# Nanobody variants against ribosomal protein bL21

The target was bL21, a protein of the large ribosomal subunit, from Solirubrobacter; the sequence used may represent one domain of it. The site spanned several β-strands and adjoining loops, mixing hydrophobic patches with polar and positively charged side chains.

Target sequence: MSYAVIKTGGKQYRVIEGQTLLIERLPDDVGATVALQPLLLAADGADAVFEGDGLANASVQAEIVAHERGPKLRVFKFKPKRGYKRRTGHRQELTRIRITSIG

Starting nanobody sequence: QVQLQESGGGLVQAGGSLRLSCAASGTIFYIINMGWYRQAPGKEREFVATIDDLGRTAYADSVKGRFTISRDNAKNTVYLQMNSLKPEDTAVYYCAVTLYLPDSSWGNDIYWGQGTQVTVSS

Computed backbone of the complex, before any changes:
């Protein structure tokens, strides 16, 4: 089974076929299929492919499942003194995707 | 860290049934997705079934209608009910979970169990 690493929204995601992820909001409609460019592709039992040229035709296919706000975060370990207006329960705008193929 | 404990594997005759369980424990912020994968001798590990935190499921075509995935969110446990088993279902079955990691450069990441053997005899 292949896995891939994708980068979107300033974050990285290790992905495999059948997986559901929460990533930074995408503009595509629910039900659309999107192609995501991998940074790395590895086959089961093989060395990982890190080369950009070797990845030129590689693709991670995913279906847009939903657009949603993420789980409530308790992420602020430091707040500016005027930051009492910044809520500790802020929720990110995310897109739920399901990985349909890696190749 | 997250630990995954699979159970329920074994030897069964063709046409029989087994139920696999996998419990996740340890430091867990939020489990987005739980799933089952399998690897037969000499083959690549393949997708079997997944279920997300809202109960949406997906199945490999080879198991549709025979296998049912479910999860108990209170116990962080996923199940795979396997009915009408065939010799080609013989494999090591692996549990996998996807964690949401909001404070990391990794947005999500995957954790694997050690696997449980399922053997279906003719």

Residues were numbered sequentially along each chain, without an antibody numbering scheme. Every structure and binding outcome described here was predicted by computation, not measured.

In the starting complex, the nanobody's CDR1 and CDR2 loops lay around target Thr20 and Arg96. CDR3 ran along target Lys11 to Arg14, and framework residues covered target Met1 and Ile16 to Gly18. Each variant was built on and compared with the parent, meaning the best design up to that point. All edits were in the nanobody.

## 1. Asp109Glu

Asp109Glu, in CDR3, made the nanobody more likely to bind, by the model, and became the parent. The aspartate had formed a salt bridge with target Arg14, whereas the longer glutamate held no stable contact. Nanobody Ile32 gained packing on target Leu21, but other contacts disappeared, leaving the improvement without a clear explanation.

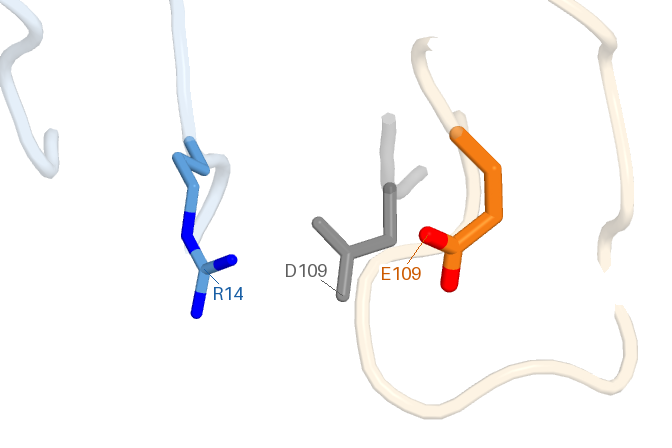
Asp109Glu near target Arg14, with the old side chain gray, the new one orange and target residues blue. In every panel, a dashed line is a polar contact in that particular model; a bond that most other predictions lack is treated as absent in the text.

## 2. Ile110Trp

With Ile110Trp in CDR3, predicted binding became less likely, and the parent was kept. Isoleucine had rested against target Ile16 and Gln19. Tryptophan retained Ile16 and reached target Tyr3 and Arg14, but left Gln19. The large ring may have fitted this spot poorly despite its wider reach.

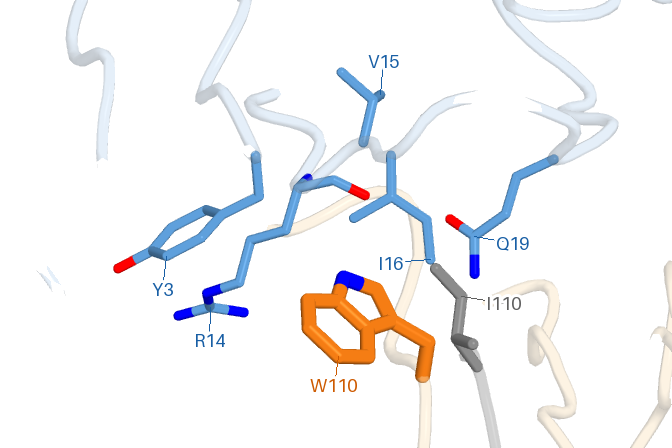
Ile110Trp with target Tyr3, Arg14, Val15, Ile16 and Gln19.

## 3. Asp52Asn

The CDR2 edit Asp52Asn left the nanobody far less likely to bind in the model and was discarded. The aspartate had only grazed target Val65 and Arg96 in this parent, yet the variant could not be placed reliably. Because asparagine is similar in size but neutral, the negative charge near Arg96 probably mattered.

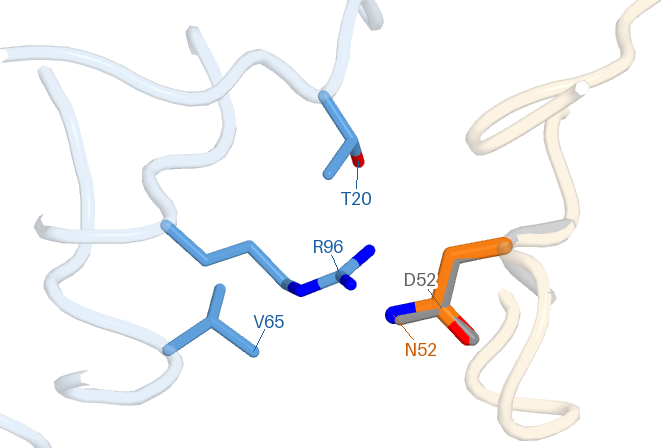
Asp52Asn, laid onto the parent's pose, with target Thr20, Val65 and Arg96.

## 4. Phe29Tyr

Phe29Tyr, in CDR1, raised the predicted likelihood of binding and was carried forward. Phenylalanine had packed against target Leu73, while tyrosine only brushed Pro71, Lys72 and Leu73. Nanobody Asp52 and Leu54 gained packing on target Thr20 and Arg96, respectively, so the benefit may have come from a small resettling of the interface.

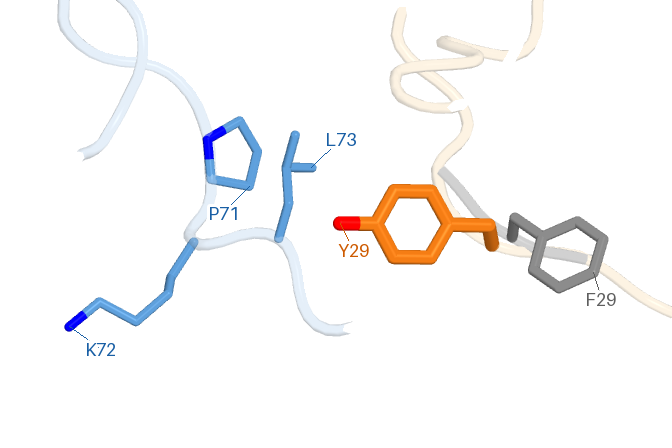
Phe29Tyr, with the old binder laid onto the new pose, beside target Pro71, Lys72 and Leu73.

## 5. Asn33Ser/Trp106Glu

Asn33Ser/Trp106Glu, in CDR1 and CDR3, was about as likely to bind as the parent, by the model, and was not retained. Serine lost the asparagine's hydrogen bonds to target Thr20. Glutamate gave up the tryptophan's packing across target Val5 and Gln12 to Arg14. The pose shifted, and new contacts from nanobody Ile32 to target Thr20, Leu21 and Arg96 perhaps compensated.

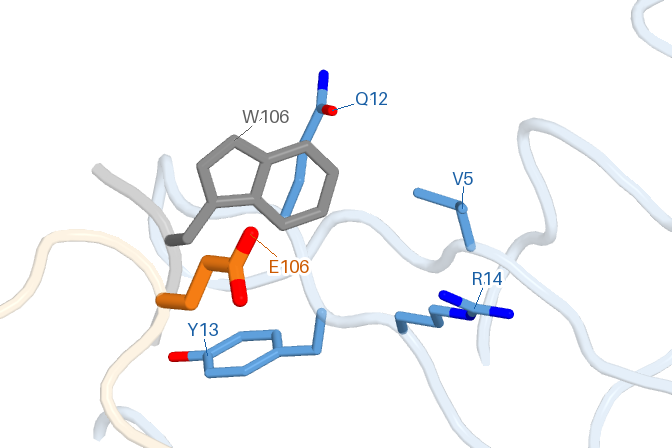
Trp106Glu with target Val5, Gln12, Tyr13 and Arg14.

## 6. Arg56Tyr

Arg56Tyr in CDR2 left the predicted chance of binding essentially unchanged, so the parent stood. Arginine had leaned on target Val65, close to the like charge of target Arg96. Tyrosine packed against both, suggesting that the apparent repulsion had cost little.

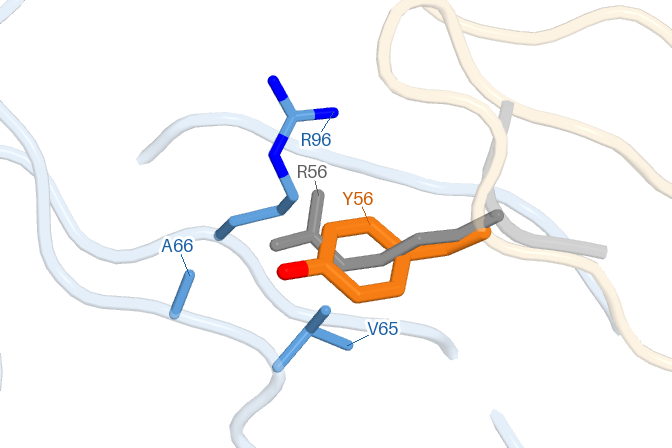
Arg56Tyr with target Val65, Ala66 and Arg96.

## 7. Tyr100Ile/Pro102Lys

The CDR3 pair Tyr100Ile/Pro102Lys was much less likely to bind, by the model, and was dropped. Tyrosine had covered target Leu22 and Pro71, but isoleucine scarcely reached Pro71. Lysine kept neither the proline's packing on target Leu73 nor its backbone hydrogen bond to target Lys11. The pose moved, breaking the salt bridge from nanobody Asp52 to target Arg96. Lost aromatic packing or a positive charge near Lys11 could have been responsible.

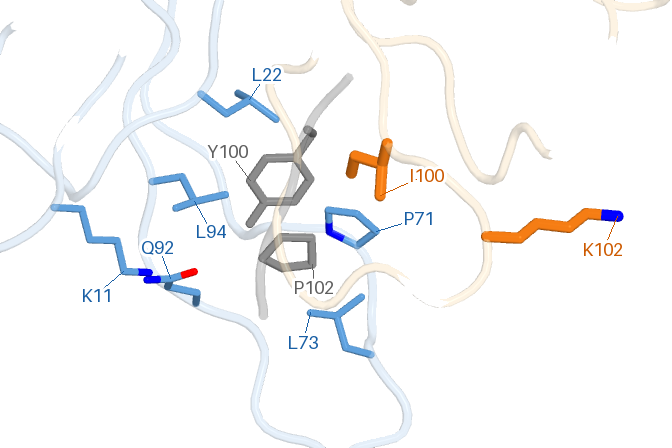
Tyr100Ile/Pro102Lys with target Lys11, Leu22, Pro71, Leu73, Gln92 and Leu94.

## 8. Tyr30Asp/Asp103Tyr

Tyr30Asp/Asp103Tyr made binding neither more nor less likely in the model, and the parent remained. CDR1 lost the tyrosine's packing on target Pro71. In CDR3, where the aspartate had made only marginal contact, the new tyrosine lay against target Leu73 and hydrogen-bonded to the backbone of target Arg74. The loss and gain may have cancelled.

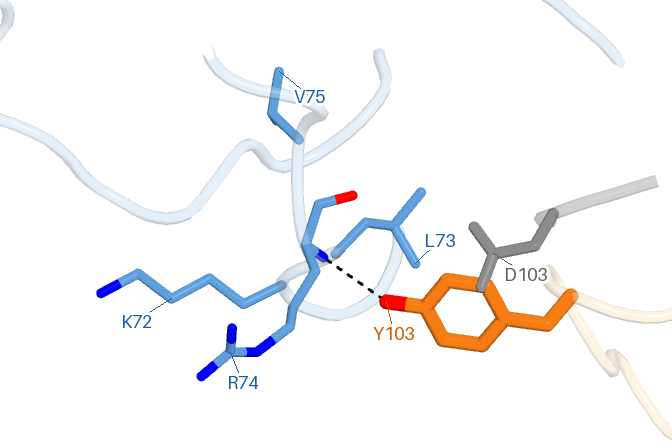
Asp103Tyr with target Lys72, Leu73, Arg74 and Val75.

## 9. Tyr29Asn/Pro102Asp

For Tyr29Asn/Pro102Asp, the predicted likelihood of binding stayed level, and neither edit was kept. Asparagine lost the tyrosine's faint contacts, and aspartate only skimmed target Lys11, Leu73, Val75 and Gln92. However, nanobody Tyr100 now packed on Leu73 and the backbone of nanobody Asp103 bonded to Lys11. These neighbors apparently took over the proline's roles.

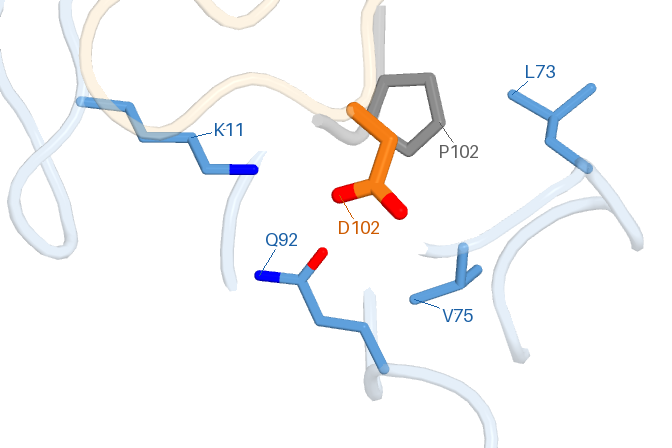
Pro102Asp with target Lys11, Leu73, Val75 and Gln92.

## 10. Thr98His

Thr98His, in CDR3, was less likely to bind according to the model and was set aside. Threonine had both packed against and hydrogen-bonded to target Gln19. Histidine touched target Ile16 as well as Gln19 but lost the bond, which the small hydroxyl side chain was probably better placed to make.

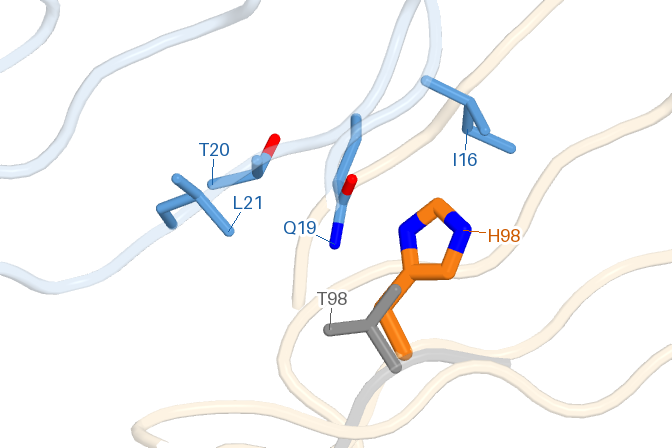
Thr98His with target Ile16, Gln19, Thr20 and Leu21.

## 11. Ala58Trp

The CDR2 edit Ala58Trp had no appreciable effect on the modelled chance of binding and was not adopted. Tryptophan kept the alanine's contact with target Arg98 and added target Val65, while nanobody Leu54 came away from target Arg96. This position evidently had room for bulk but gained nothing overall from it.

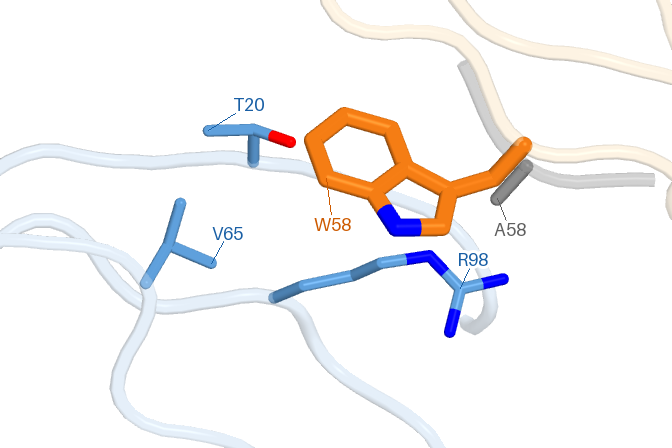
Ala58Trp with target Thr20, Val65 and Arg98.

## 12. Asn33Tyr

Asn33Tyr made the nanobody far less likely to bind, by the model, and the parent was retained. Tyrosine lay along target Gly18 to Thr20 but lost the asparagine's hydrogen bonds to the Thr20 backbone and side chain. Serine had lost these too in variant 5 without a net penalty, so the ring's bulk probably contributed.

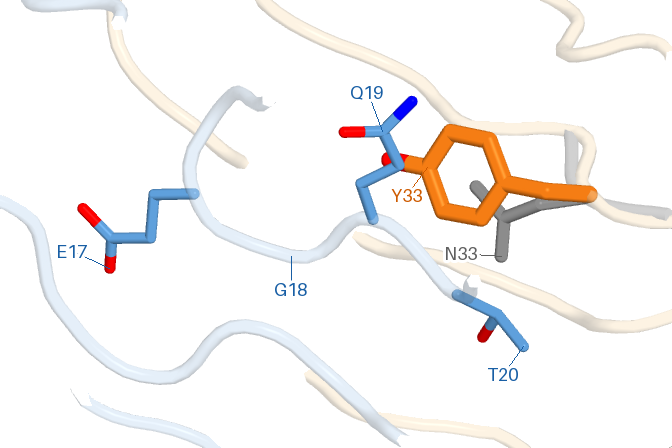
Asn33Tyr with target Glu17, Gly18, Gln19 and Thr20.

## 13. Asn33Asp/Ile110Thr

Asn33Asp/Ile110Thr was more likely to bind in the model and replaced the parent. Aspartate preserved the hydrogen bonds to target Thr20 while adding a negative charge. Threonine traded the isoleucine's packing on target Arg14, Ile16 and Gln19 for a hydrogen bond to Gln19. Both compact polar side chains plausibly suited this strand, but neither was tested alone.

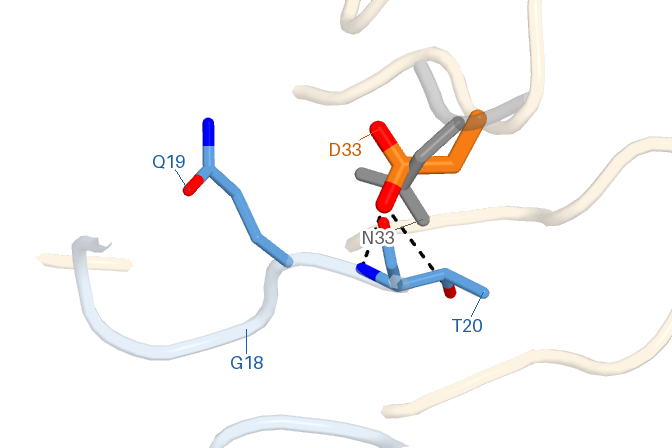
Asn33Asp with target Gly18, Gln19 and Thr20.

## 14. Leu101Tyr

Leu101Tyr in CDR3 lowered the predicted likelihood of binding and was not kept. Leucine had only just reached target Lys11, and tyrosine found no lasting partner. The backbones of nanobody Pro102 and Ser104 lost their hydrogen bonds to Lys11, suggesting an indirect effect on loop shape.

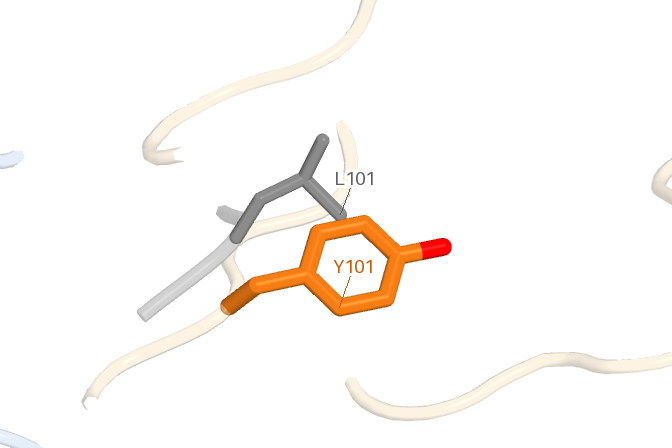
Leu101Tyr, with no target residue near enough to be drawn.

## 15. Asp52Phe/Leu101Ile

With Asp52Phe/Leu101Ile, the model made binding much less likely, and the parent stayed. No dependable pose emerged. Phenylalanine could not reproduce the aspartate's salt bridge to target Arg96, whereas the replaced leucine had hardly contacted the target. Variant 3 pointed to position 52 as the likelier cause, although a contribution from the isoleucine could not be excluded.

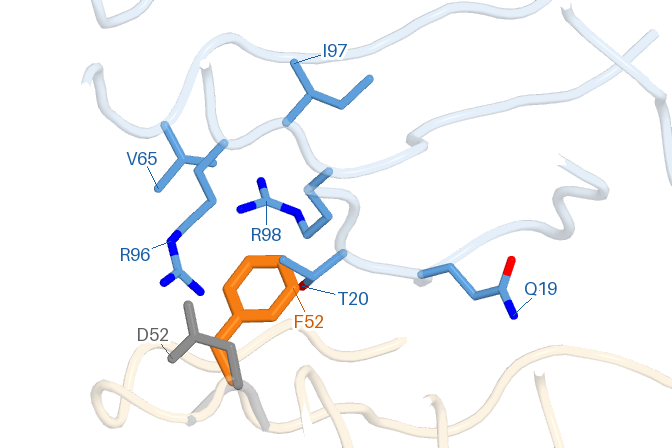
Asp52Phe, laid onto the parent's pose, with target Gln19, Thr20, Val65, Arg96, Ile97 and Arg98.

## 16. Asp33Thr/Asp52Trp

Asp33Thr/Asp52Trp was predicted to be far less likely to bind and was discarded. Threonine still touched target Thr20 but no longer hydrogen-bonded to it. Tryptophan spread over target Thr20, Val65, Ala66 and Arg96 at the expense of the salt bridge. Broader packing seemingly could not replace the polar interactions, though the two edits were not separated.

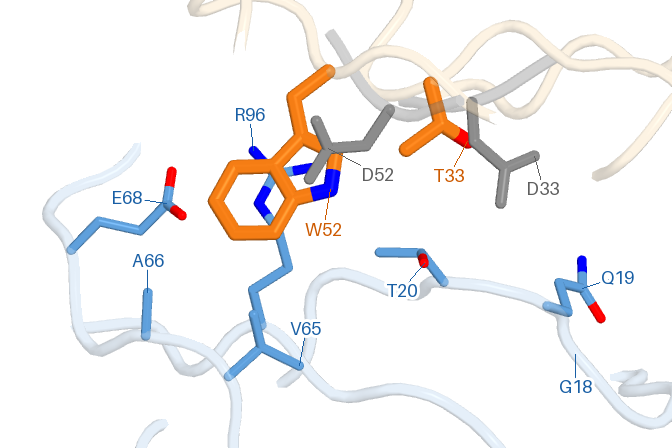
Asp33Thr/Asp52Trp with target Gly18, Gln19, Thr20, Val65, Ala66, Glu68 and Arg96.

## 17. Arg56Tyr/Ala58Ser

The CDR2 pair Arg56Tyr/Ala58Ser roughly matched the parent in modelled likelihood of binding and was not carried forward. Tyrosine again packed on target Val65 and Arg96, and serine added a hydrogen bond to target Arg98. Nanobody Tyr100 meanwhile lost contact with target Gln92 and Leu94, possibly offsetting any benefit.

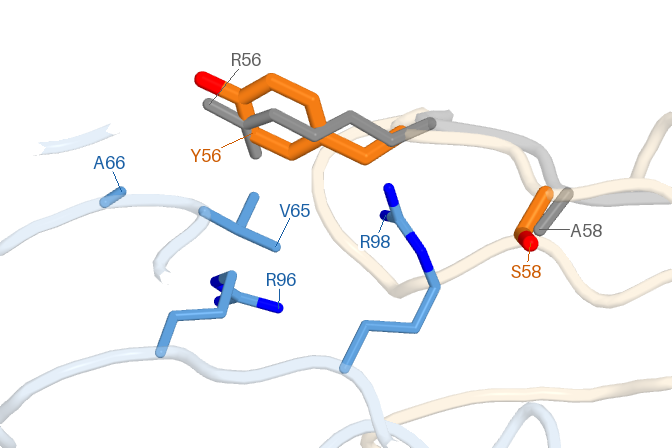
Arg56Tyr/Ala58Ser with target Val65, Ala66, Arg96 and Arg98.

## 18. Gly107Asn

Gly107Asn, in CDR3, left the nanobody less likely to bind, by the model, so the parent was kept. Glycine had paired backbone to backbone with target Gln12. Asparagine instead engaged target Lys11, which lost its bonds to the backbones of nanobody Pro102 and Ser104. The close strand pairing probably favored a residue without a side chain.

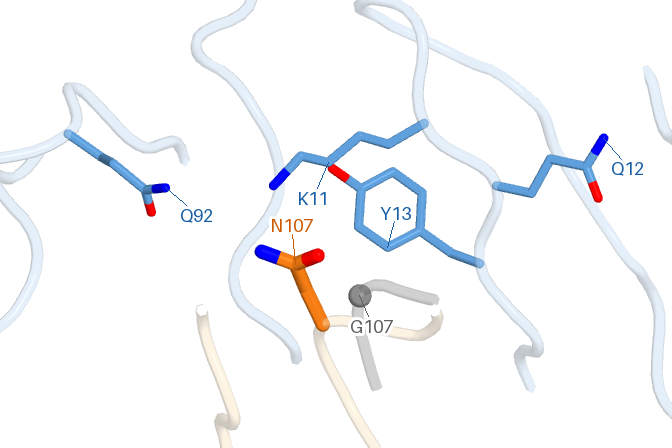
Gly107Asn with target Lys11, Gln12, Tyr13 and Gln92.

## 19. Asp53Asn

After Asp53Asn in CDR2, predicted binding was about as likely as before, and the parent was unchanged. The salt bridge to target Arg96 became a hydrogen bond. A neutral partner apparently sufficed here, in contrast to the same substitution at position 52.

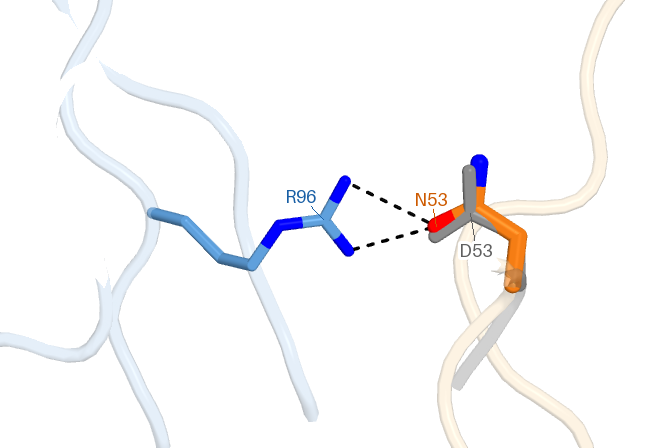
Asp53Asn with target Arg96.

## Final design and what the predictions favored

The best design was variant 13, carrying Phe29Tyr/Asn33Asp/Asp109Glu/Ile110Thr. By the model, it was far more likely to bind than the starting nanobody, and its interface was predicted with confidence.

Final nanobody sequence: QVQLQESGGGLVQAGGSLRLSCAASGTIYYIIDMGWYRQAPGKEREFVATIDDLGRTAYADSVKGRFTISRDNAKNTVYLQMNSLKPEDTAVYYCAVTLYLPDSSWGNETYWGQGTQVTVSS

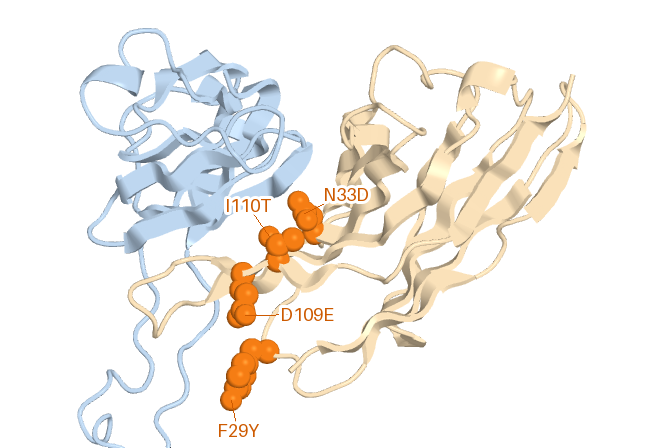
The final complex, with the target pale blue, the nanobody pale orange and side chains that differ from the start as orange spheres.

The predictions favored compact polar side chains facing target Gln19, Thr20 and Arg96. Nanobody Asp52, paired with Arg96, had the strongest support, since every variant that replaced it fared far worse. Aspartate at position 33 hydrogen-bonded to Thr20, and threonines at 98 and 110 did so to Gln19. Aromatic rings at these four nanobody positions were disfavored.

In CDR3, the predictions favored keeping Gly107 against the backbone of target Gln12 and a loop shape that offered backbone hydrogen bonds to target Lys11. They also supported aromatic Tyr100 over target Leu22 and Pro71, though it was only replaced alongside another edit. Tyrosine at nanobody position 101 and the Tyr100Ile/Pro102Lys pair were best avoided.

Nanobody positions 53, 56 and 58 tolerated the substitutions tried, and even Trp106 could be replaced in one combination. Overall, the model favored preserving the central salt bridge and hydrogen bonds over adding bulk to touch more of the target.